# Shaping a nanobody against a Bacillota transglycosylase

The target is a transglycosylase from Bacillota, or possibly one domain of it. Its binding site combines a largely hydrophobic patch of strands with a helical surface rich in charged residues.

Target sequence: MLAVCDGNNGCNQEFNLEKLEIEQLDDGIEKTYFKCPNCGKEFIAFYTDEAIRNKQKKIRKLKDANKIERLKKHTAIDMNVLRKRIEQEVI

Starting nanobody: EVQLVESGGGLVQTGGSLRLSCTASGSISDFDLIGWYRQVPGTQYELVAGILSRGLLLYEDSVKGRFTISRDNAKNTLYLQMNSLKPEDTGMYYCAGIYFPAGLGSWGQGTQVTVSS

Computed backbone of the complex, before any changes:
């Protein structure tokens, strides 16, 4: 998949998007992101913590479509809250 | 919840141009991936062009240099400028937005693009 590094302060260079990067942060938080190989700009995909990852594991074991959908919604809310908290702490 | 409505499809000759629009009922910048998909009849959807993580522009190899994705956040509208169209670009084009947490998202109804030889 061809990517162009755009957005605020991007370098506008083309590259092949081949992999996600995972970085371990404090308190068991994992940061998952794409990185431009030219300028090093990071494009955040999502963050997870241990509680979120446990919910994701539970979802993979469920077979009831309604329970899956409800747990997916809760997990998405948790991930959005986590992302906002982390991004507010970085000034 | 966020509704997406496509427009701008139609019939065009080889070498022609079309501009697709996708108007959202809410903020398009909230999607982790928003873009244009096309369906080859009876098969899979493929991503034609997208905006990933609010900044990476993605293009399928076959459209690079001919198609340009852009957005107007004030109008909650996503655009696809399609130039130098070829018959193989014929298909139903969908605007879709995805939130990475749990893969939740929205799809439009589609707009038909037909390129005649």
């Amino acid at each position: 998949m061809l990517a162009v590094c755009d957005g605020n302060n991007g370098c506008n260079q083309e590259f092949n998007l081949e992999k996600l990067e995972i970085e371990q942060l404090d308190d068991g938080i994992e940061k998952t992101y794409f990185k431009c190989p030219n300028c090093g700009k990071e494009f955040i995909a999502f963050y997870t913590d241990e509680a979120i990852r446990n919910k994701q594991k539970k979802i993979r074991k469920l077979k009831d479509a309604n329970k899956i959908e409800r747990l997916k919604k809760h997990t998405a809310i948790d991930m959005n809250v986590l992302r906002k908290r982390i991004e507010q702490e970085v000034i | 919840e966020v509704q997406l409505v496509e427009s701008g499809g139609g019939l065009v000759q080889t070498g022609g141009s079309l501009r697709l629009s996708c108007t959202a009922s809410g903020s398009i910048s909230d999607f982790d991936l928003i873009g244009w998909y096309r369906q080859v009849p009876g098969t899979q959807y493929e991503l034609v062009a997208g905006i990933l993580s609010r900044g990476l522009l993605l293009y399928e190899d076959s459209v690079k240099g001919r198609f340009t994705i852009s957005r107007d956040n004030a109008k909650n509208t996503l655009y696809l400028q399609m130039n130098s169209l070829k018959p193989e670009d014929t298909g139903m084009y969908y605007c879709a937005g995805i939130y990475f947490p749990a893969g939740l998202g929205s799809w439009g109804q589609g707009t038909q693009v037909t390129v005649s030889s």

Numbering runs sequentially along each chain rather than by an antibody scheme. All structures and binding changes here are computed predictions, not laboratory observations.

At the start, the binder's CDR2 loop pairs its backbone with target Leu2, Val4 and Asp6, and covers target Phe15, Phe34 and Phe43. CDR3 stretches from target Ala45 and Phe46 to the helix bearing Lys72 and Met79.

## Round 1: Gly103 to Asp

Binder Gly103, in CDR3, has no lasting contact with the target. With Asp there, the modelled complex appears about as stable as the starting one. Aspartate finds no steady partner either, which probably explains the indifference. Glycine stays.

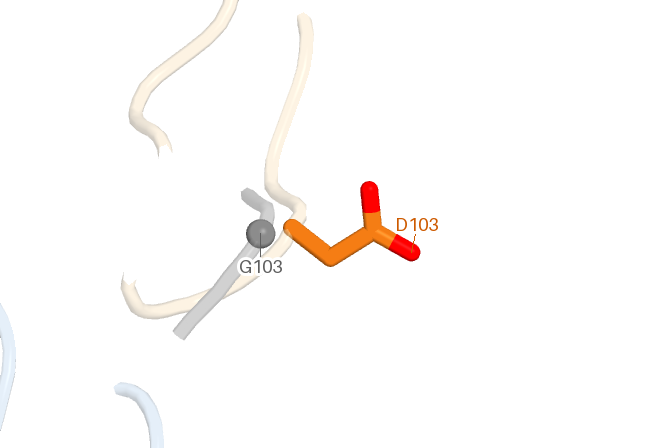
Gly103 to Asp, with the old side chain gray and the new one orange; target residues, blue in close-ups, are too distant to appear here. Each close-up shows one of several predicted models, with close polar atoms joined by dashes; only those that persist from model to model count as bonds in the text.

## Round 2: Phe100 to Gln

Binder Phe100, in CDR3, rests against target Ala45 and Phe46. In the prediction, swapping it for Gln compromises binding. The variant cannot be placed reliably on the target, so no new contacts are available to explain the loss. The swap is dropped.

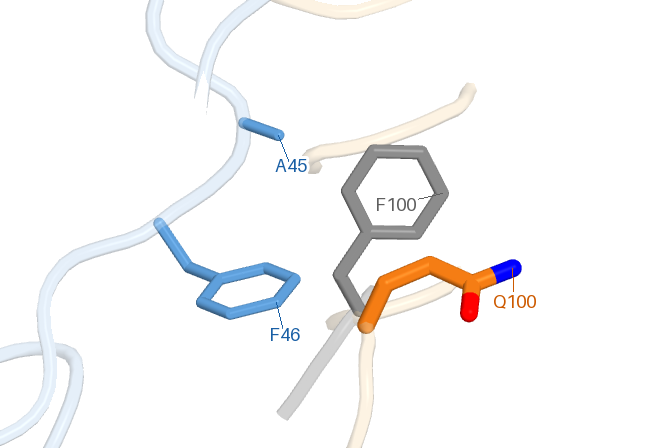
Phe100 to Gln, beside target Ala45 and Phe46.

## Round 3: Leu104 to Val

Binder Leu104, in CDR3, leans on target Lys73. Shortening it to Val is expected to matter little for binding. Valine meets target Lys72 instead, plausibly an even trade between the hydrocarbon stems of neighboring lysines. Leucine is retained.

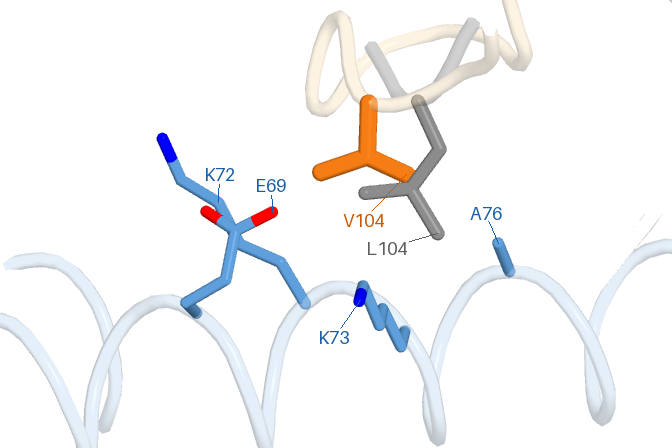
Leu104 to Val, near target Lys72 and Lys73.

## Round 4: Leu57 to Ala

Binder Leu57, in CDR2, shares a main-chain hydrogen bond with target Val4. For the swap to Ala, the predicted outcome is a large loss of affinity, and no dependable bound arrangement emerges. Alanine can form the same bond, so that contact does not explain the result. Perhaps the leucine side chain, which is kept, steadies the strand for pairing.

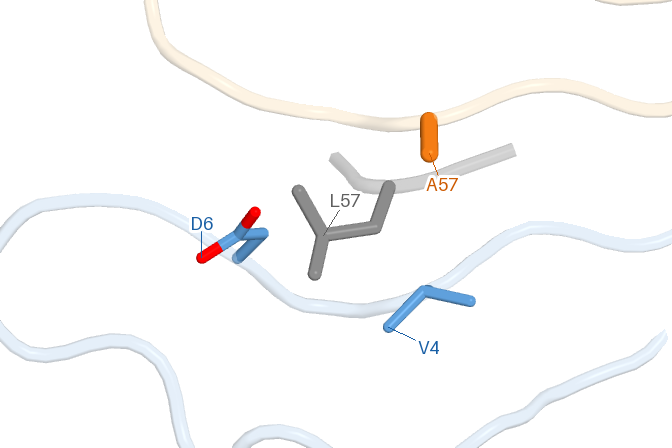
Leu57 to Ala, with target Val4 and Asp6.

## Round 5: Leu56 to Phe

Binder Leu56, in CDR2, nestles among target Phe15, Phe34 and Phe43. Carrying Phe instead, the modelled complex appears far less stable than the best design so far. Its geometry is uncertain, but a broad, rigid ring may not fit among these aromatic residues. Leucine stays.

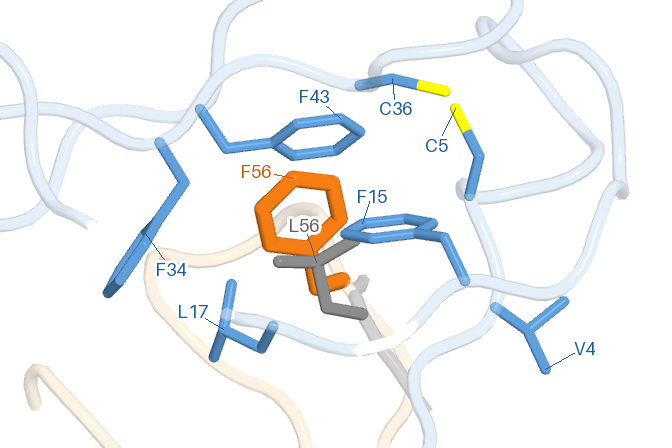
Leu56 to Phe, among target Phe15, Phe34 and Phe43.

## Round 6: Ser53 to Thr

Binder Ser53, in CDR2, touches target Phe43 and hydrogen-bonds to the backbone of target Ile44. By the calculation, Thr is roughly neutral. It contacts target Phe34, Phe43, Ile44 and Ala45, while binder Arg54 takes over the hydrogen bond. These changes may simply balance, and the swap is not adopted.

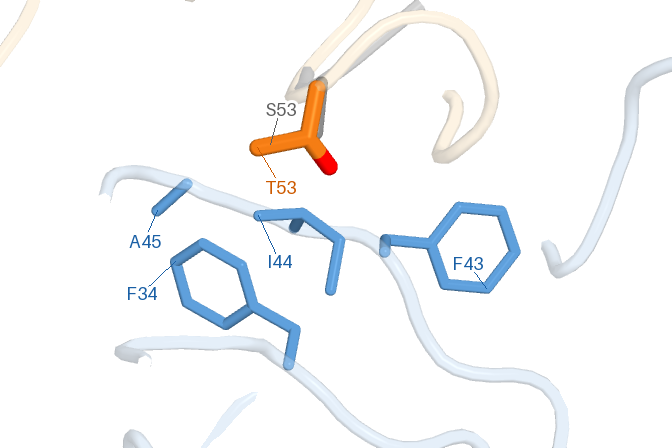
Ser53 to Thr, with target Phe34, Phe43, Ile44 and Ala45.

## Round 7: Phe100 to Leu

Binder Phe100 still lies against target Ala45 and Phe46. Replacing it with Leu is a predicted gain for binding. Leucine only grazes target Phe46 and Met79, but binder Tyr99 now reaches target Ala76. Removing the ring may let the loop settle against the helix. This becomes the best design so far.

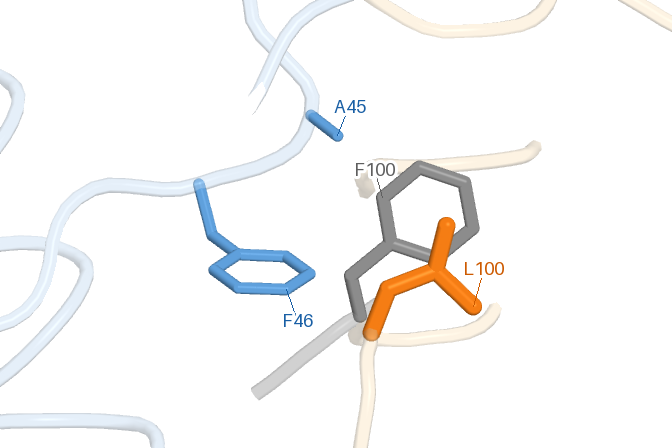
Phe100 to Leu, beside target Ala45 and Phe46.

## Round 8: Pro101 to Gly

Binder Pro101, in CDR3, now sits against target Phe46 and Met79. For the swap to Gly, the predicted outcome is higher affinity. The glycine backbone hydrogen-bonds to target Gln56, binder Ala102 settles on target Thr75 and Ala76, and the backbone of binder Gly103 bonds to target Lys72.

Proline restricts backbone rotation and lacks an amide hydrogen, so glycine probably frees the loop to follow the helical surface. The swap is carried forward alongside Leu100.

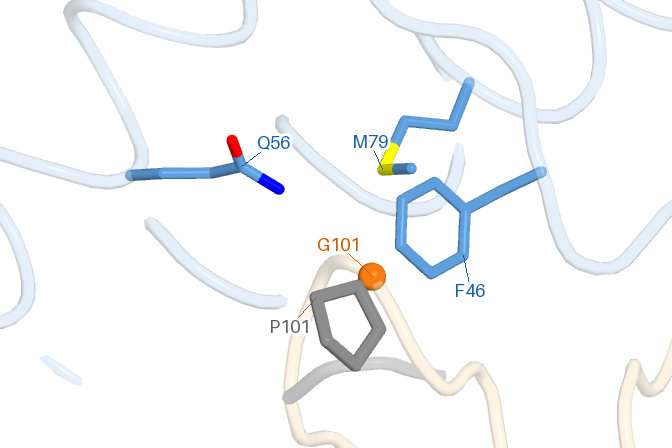
Pro101 to Gly, with target Phe46, Gln56 and Met79.

## Round 9: Gly55 to Arg

Binder Gly55, in CDR2, makes a main-chain hydrogen bond with target Asp6. With Arg there, the modelled complex appears less stable than the best design so far.

Arginine forms a salt bridge with Asp6 and touches target Phe43, but approaches the positive charge of target Lys41. The main-chain bond disappears, and binder Leu56 loses contact with target Phe34. These costs seem to outweigh the salt bridge, and glycine remains.

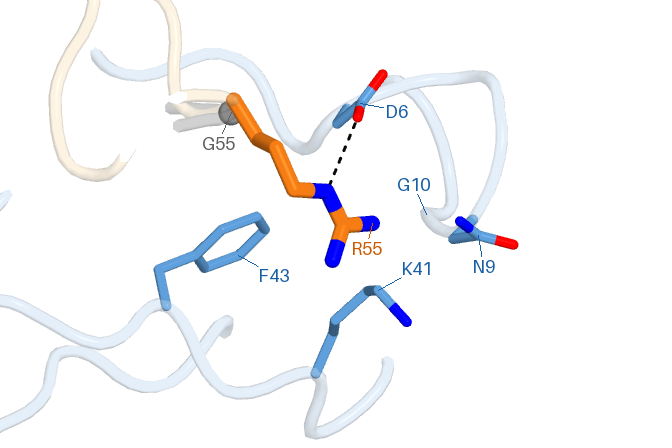
Gly55 to Arg, near target Asp6, Lys41 and Phe43.

## Round 10: Ala102 to Leu

Binder Ala102, in CDR3, rests on target Thr75 and Ala76. In the prediction, Leu leaves binding about the same. It keeps those contacts, reaches target Met79 and hydrogen-bonds through its backbone to target Lys72. Binder Leu52 and Arg54 also pick up target Leu17 and Ile44, respectively. Why the additions bring no benefit is unclear, and alanine stays.

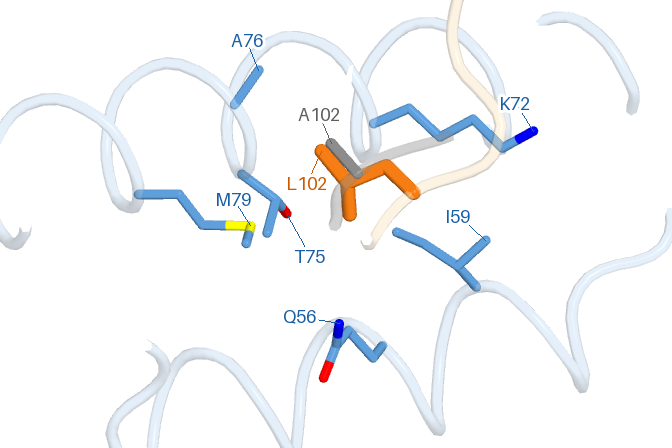
Ala102 to Leu, with target Lys72, Thr75, Ala76 and Met79.

## Round 11: Leu100 to Glu

Binder Leu100 now lies against target Phe46. Swapping it for Glu is expected to make little difference to binding. Glutamate touches the same ring, presumably through its methylene groups. This tolerance suggests that polarity alone does not explain the earlier glutamine result, although the loop then still held Pro101. Leucine is kept.

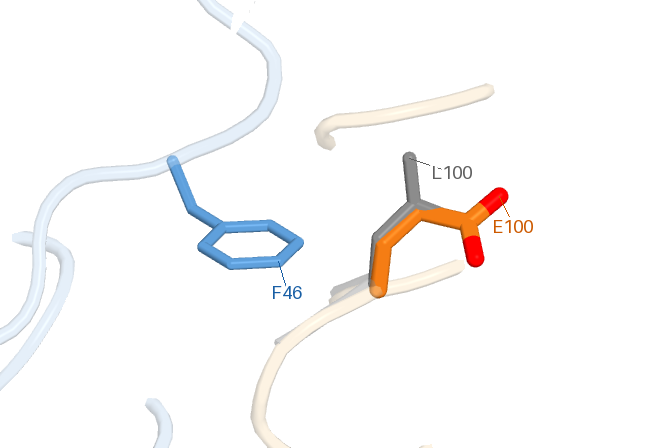
Leu100 to Glu, beside target Phe46.

## Round 12: Leu52 to Tyr

Binder Leu52, in CDR2, contacts target Phe34. For Tyr, the predicted outcome is a steep fall in affinity. Tyrosine still meets Phe34, and binder Leu56 gains target Ala3, so the contacts do not account for the loss. The larger ring or its hydroxyl may be hard to accommodate. The swap is discarded.

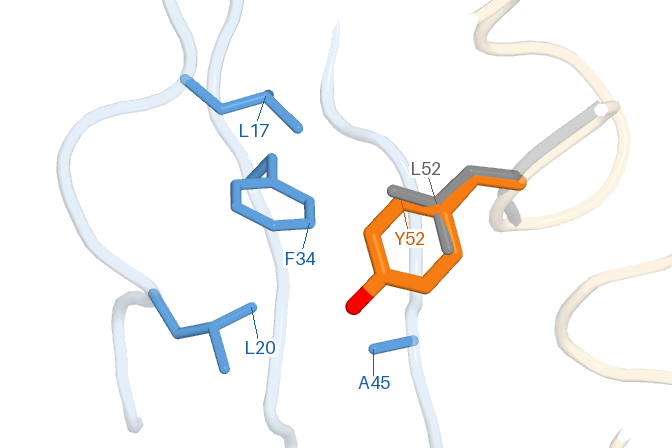
Leu52 to Tyr, near target Leu17, Leu20, Phe34 and Ala45.

## Round 13: Ser53 to Gly

Binder Ser53 still touches target Phe43 and bonds to the backbone of target Ile44. Carrying Gly there, the modelled complex appears more stable than the best design so far.

Glycine merely brushes those residues. Binder Asp32, in CDR1, now meets target Ala45, while binder Leu56 trades target Phe34 for Ala3. Removing the side chain may let the neighboring loops seat more comfortably. Gly53 joins Leu100 and Gly101.

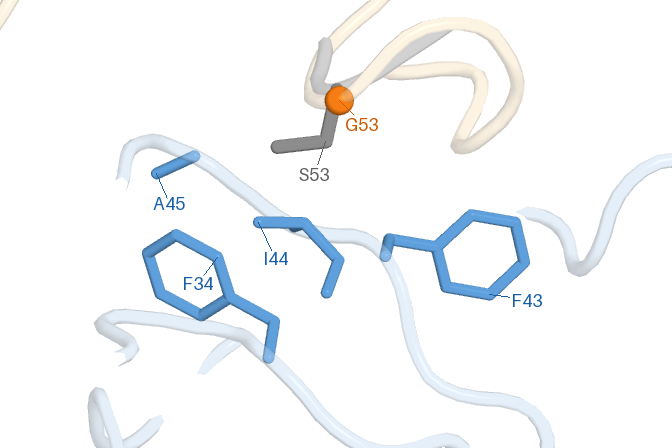
Ser53 to Gly, with target Phe34, Phe43, Ile44 and Ala45.

## Round 14: Gly53 to Met

Binder Gly53 has only glancing contact with target Phe43 and Ile44. By the calculation, Met severely weakens binding. It presses against target Leu20, Phe43, Ile44 and Ala45, but binder Asp32, Leu52 and Leu56 lose target Ala45, Phe34 and Ala3, respectively. The long side chain probably wedges the surfaces apart, so glycine stays.

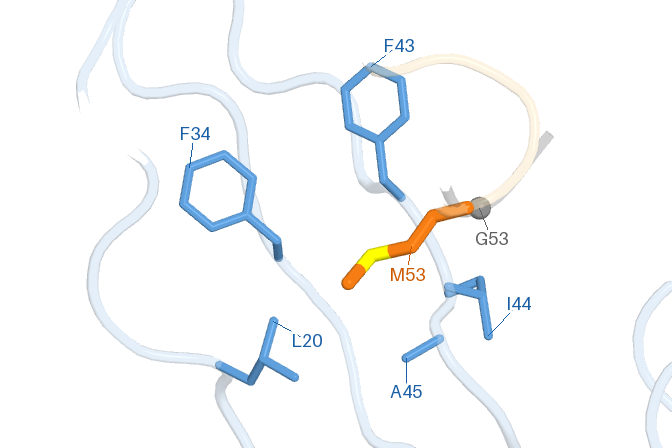
Gly53 to Met, among target Leu20, Phe34, Phe43, Ile44 and Ala45.

## Round 15: Tyr99 to Ser

Binder Tyr99, in CDR3, leans on target Ala76. The swap to Ser is essentially neutral for predicted binding. Serine scarcely reaches Ala76, but hydrogen bonds appear from the backbone of binder Asp30 to target Asn80, and from binder Arg54 to the backbone of target Ala45. These may compensate for the lost ring. Tyrosine is retained.

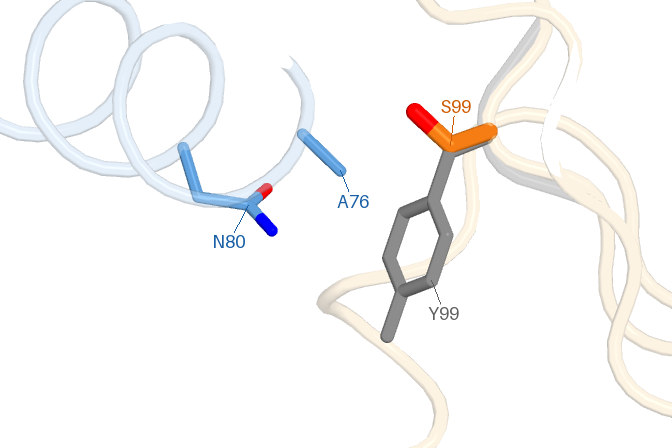
Tyr99 to Ser, near target Ala76 and Asn80.

## Round 16: Leu56 to Met

Binder Leu56 now contacts target Ala3, Phe15 and Phe43. For Met, the predicted outcome is little change in affinity. Methionine keeps these partners and adds target Leu17 and Phe34. Its flexible chain probably adapts where phenylalanine's ring cannot. Leucine stays.

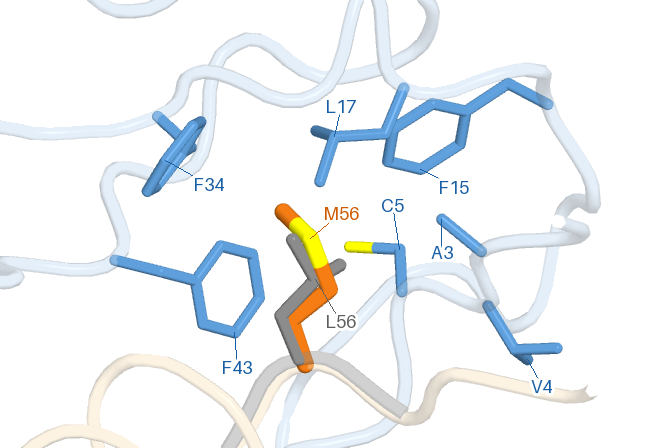
Leu56 to Met, among target Ala3, Phe15, Leu17, Phe34 and Phe43.

## The resulting design

The best design overall carries Ser53 to Gly, Phe100 to Leu and Pro101 to Gly, and is predicted to bind far better than the starting nanobody.

Final sequence: EVQLVESGGGLVQTGGSLRLSCTASGSISDFDLIGWYRQVPGTQYELVAGILGRGLLLYEDSVKGRFTISRDNAKNTLYLQMNSLKPEDTGMYYCAGIYLGAGLGSWGQGTQVTVSS

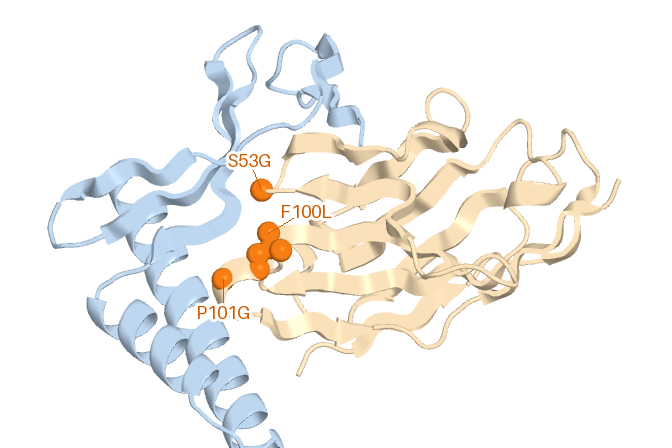
The final complex, with the target pale blue, the binder pale orange and the side chains changed from the start as orange spheres.

## What this target wants from a binder

Along the strands, the predictions favor backbone pairing through binder Leu57 and Tyr59, with Leu52, Leu56 and Leu58 covering the hydrophobic patch. Position 56 accepts leucine or methionine. Position 53 does best with glycine, though serine and threonine are tolerated.

On the helical side, they favor Leu over Phe at binder position 100, with Glu also accepted, and a flexible Gly101 that appears to enable backbone hydrogen bonds to target Gln56 and Lys72. Binder positions 99, 102, 103 and 104 each tolerate the swap tried. The final model also has salt bridges from binder Glu1 to target Lys73, binder Asp30 to target Arg83 and Lys84, and binder Lys64 to target Glu14, though no round tests them.

The predictions disfavor aromatic rings at binder positions 52 and 56, Met at 53, Arg at 55, Ala at 57 and Gln at 100. Overall, they reward giving the loops room to settle more than adding bulk to reach extra contacts.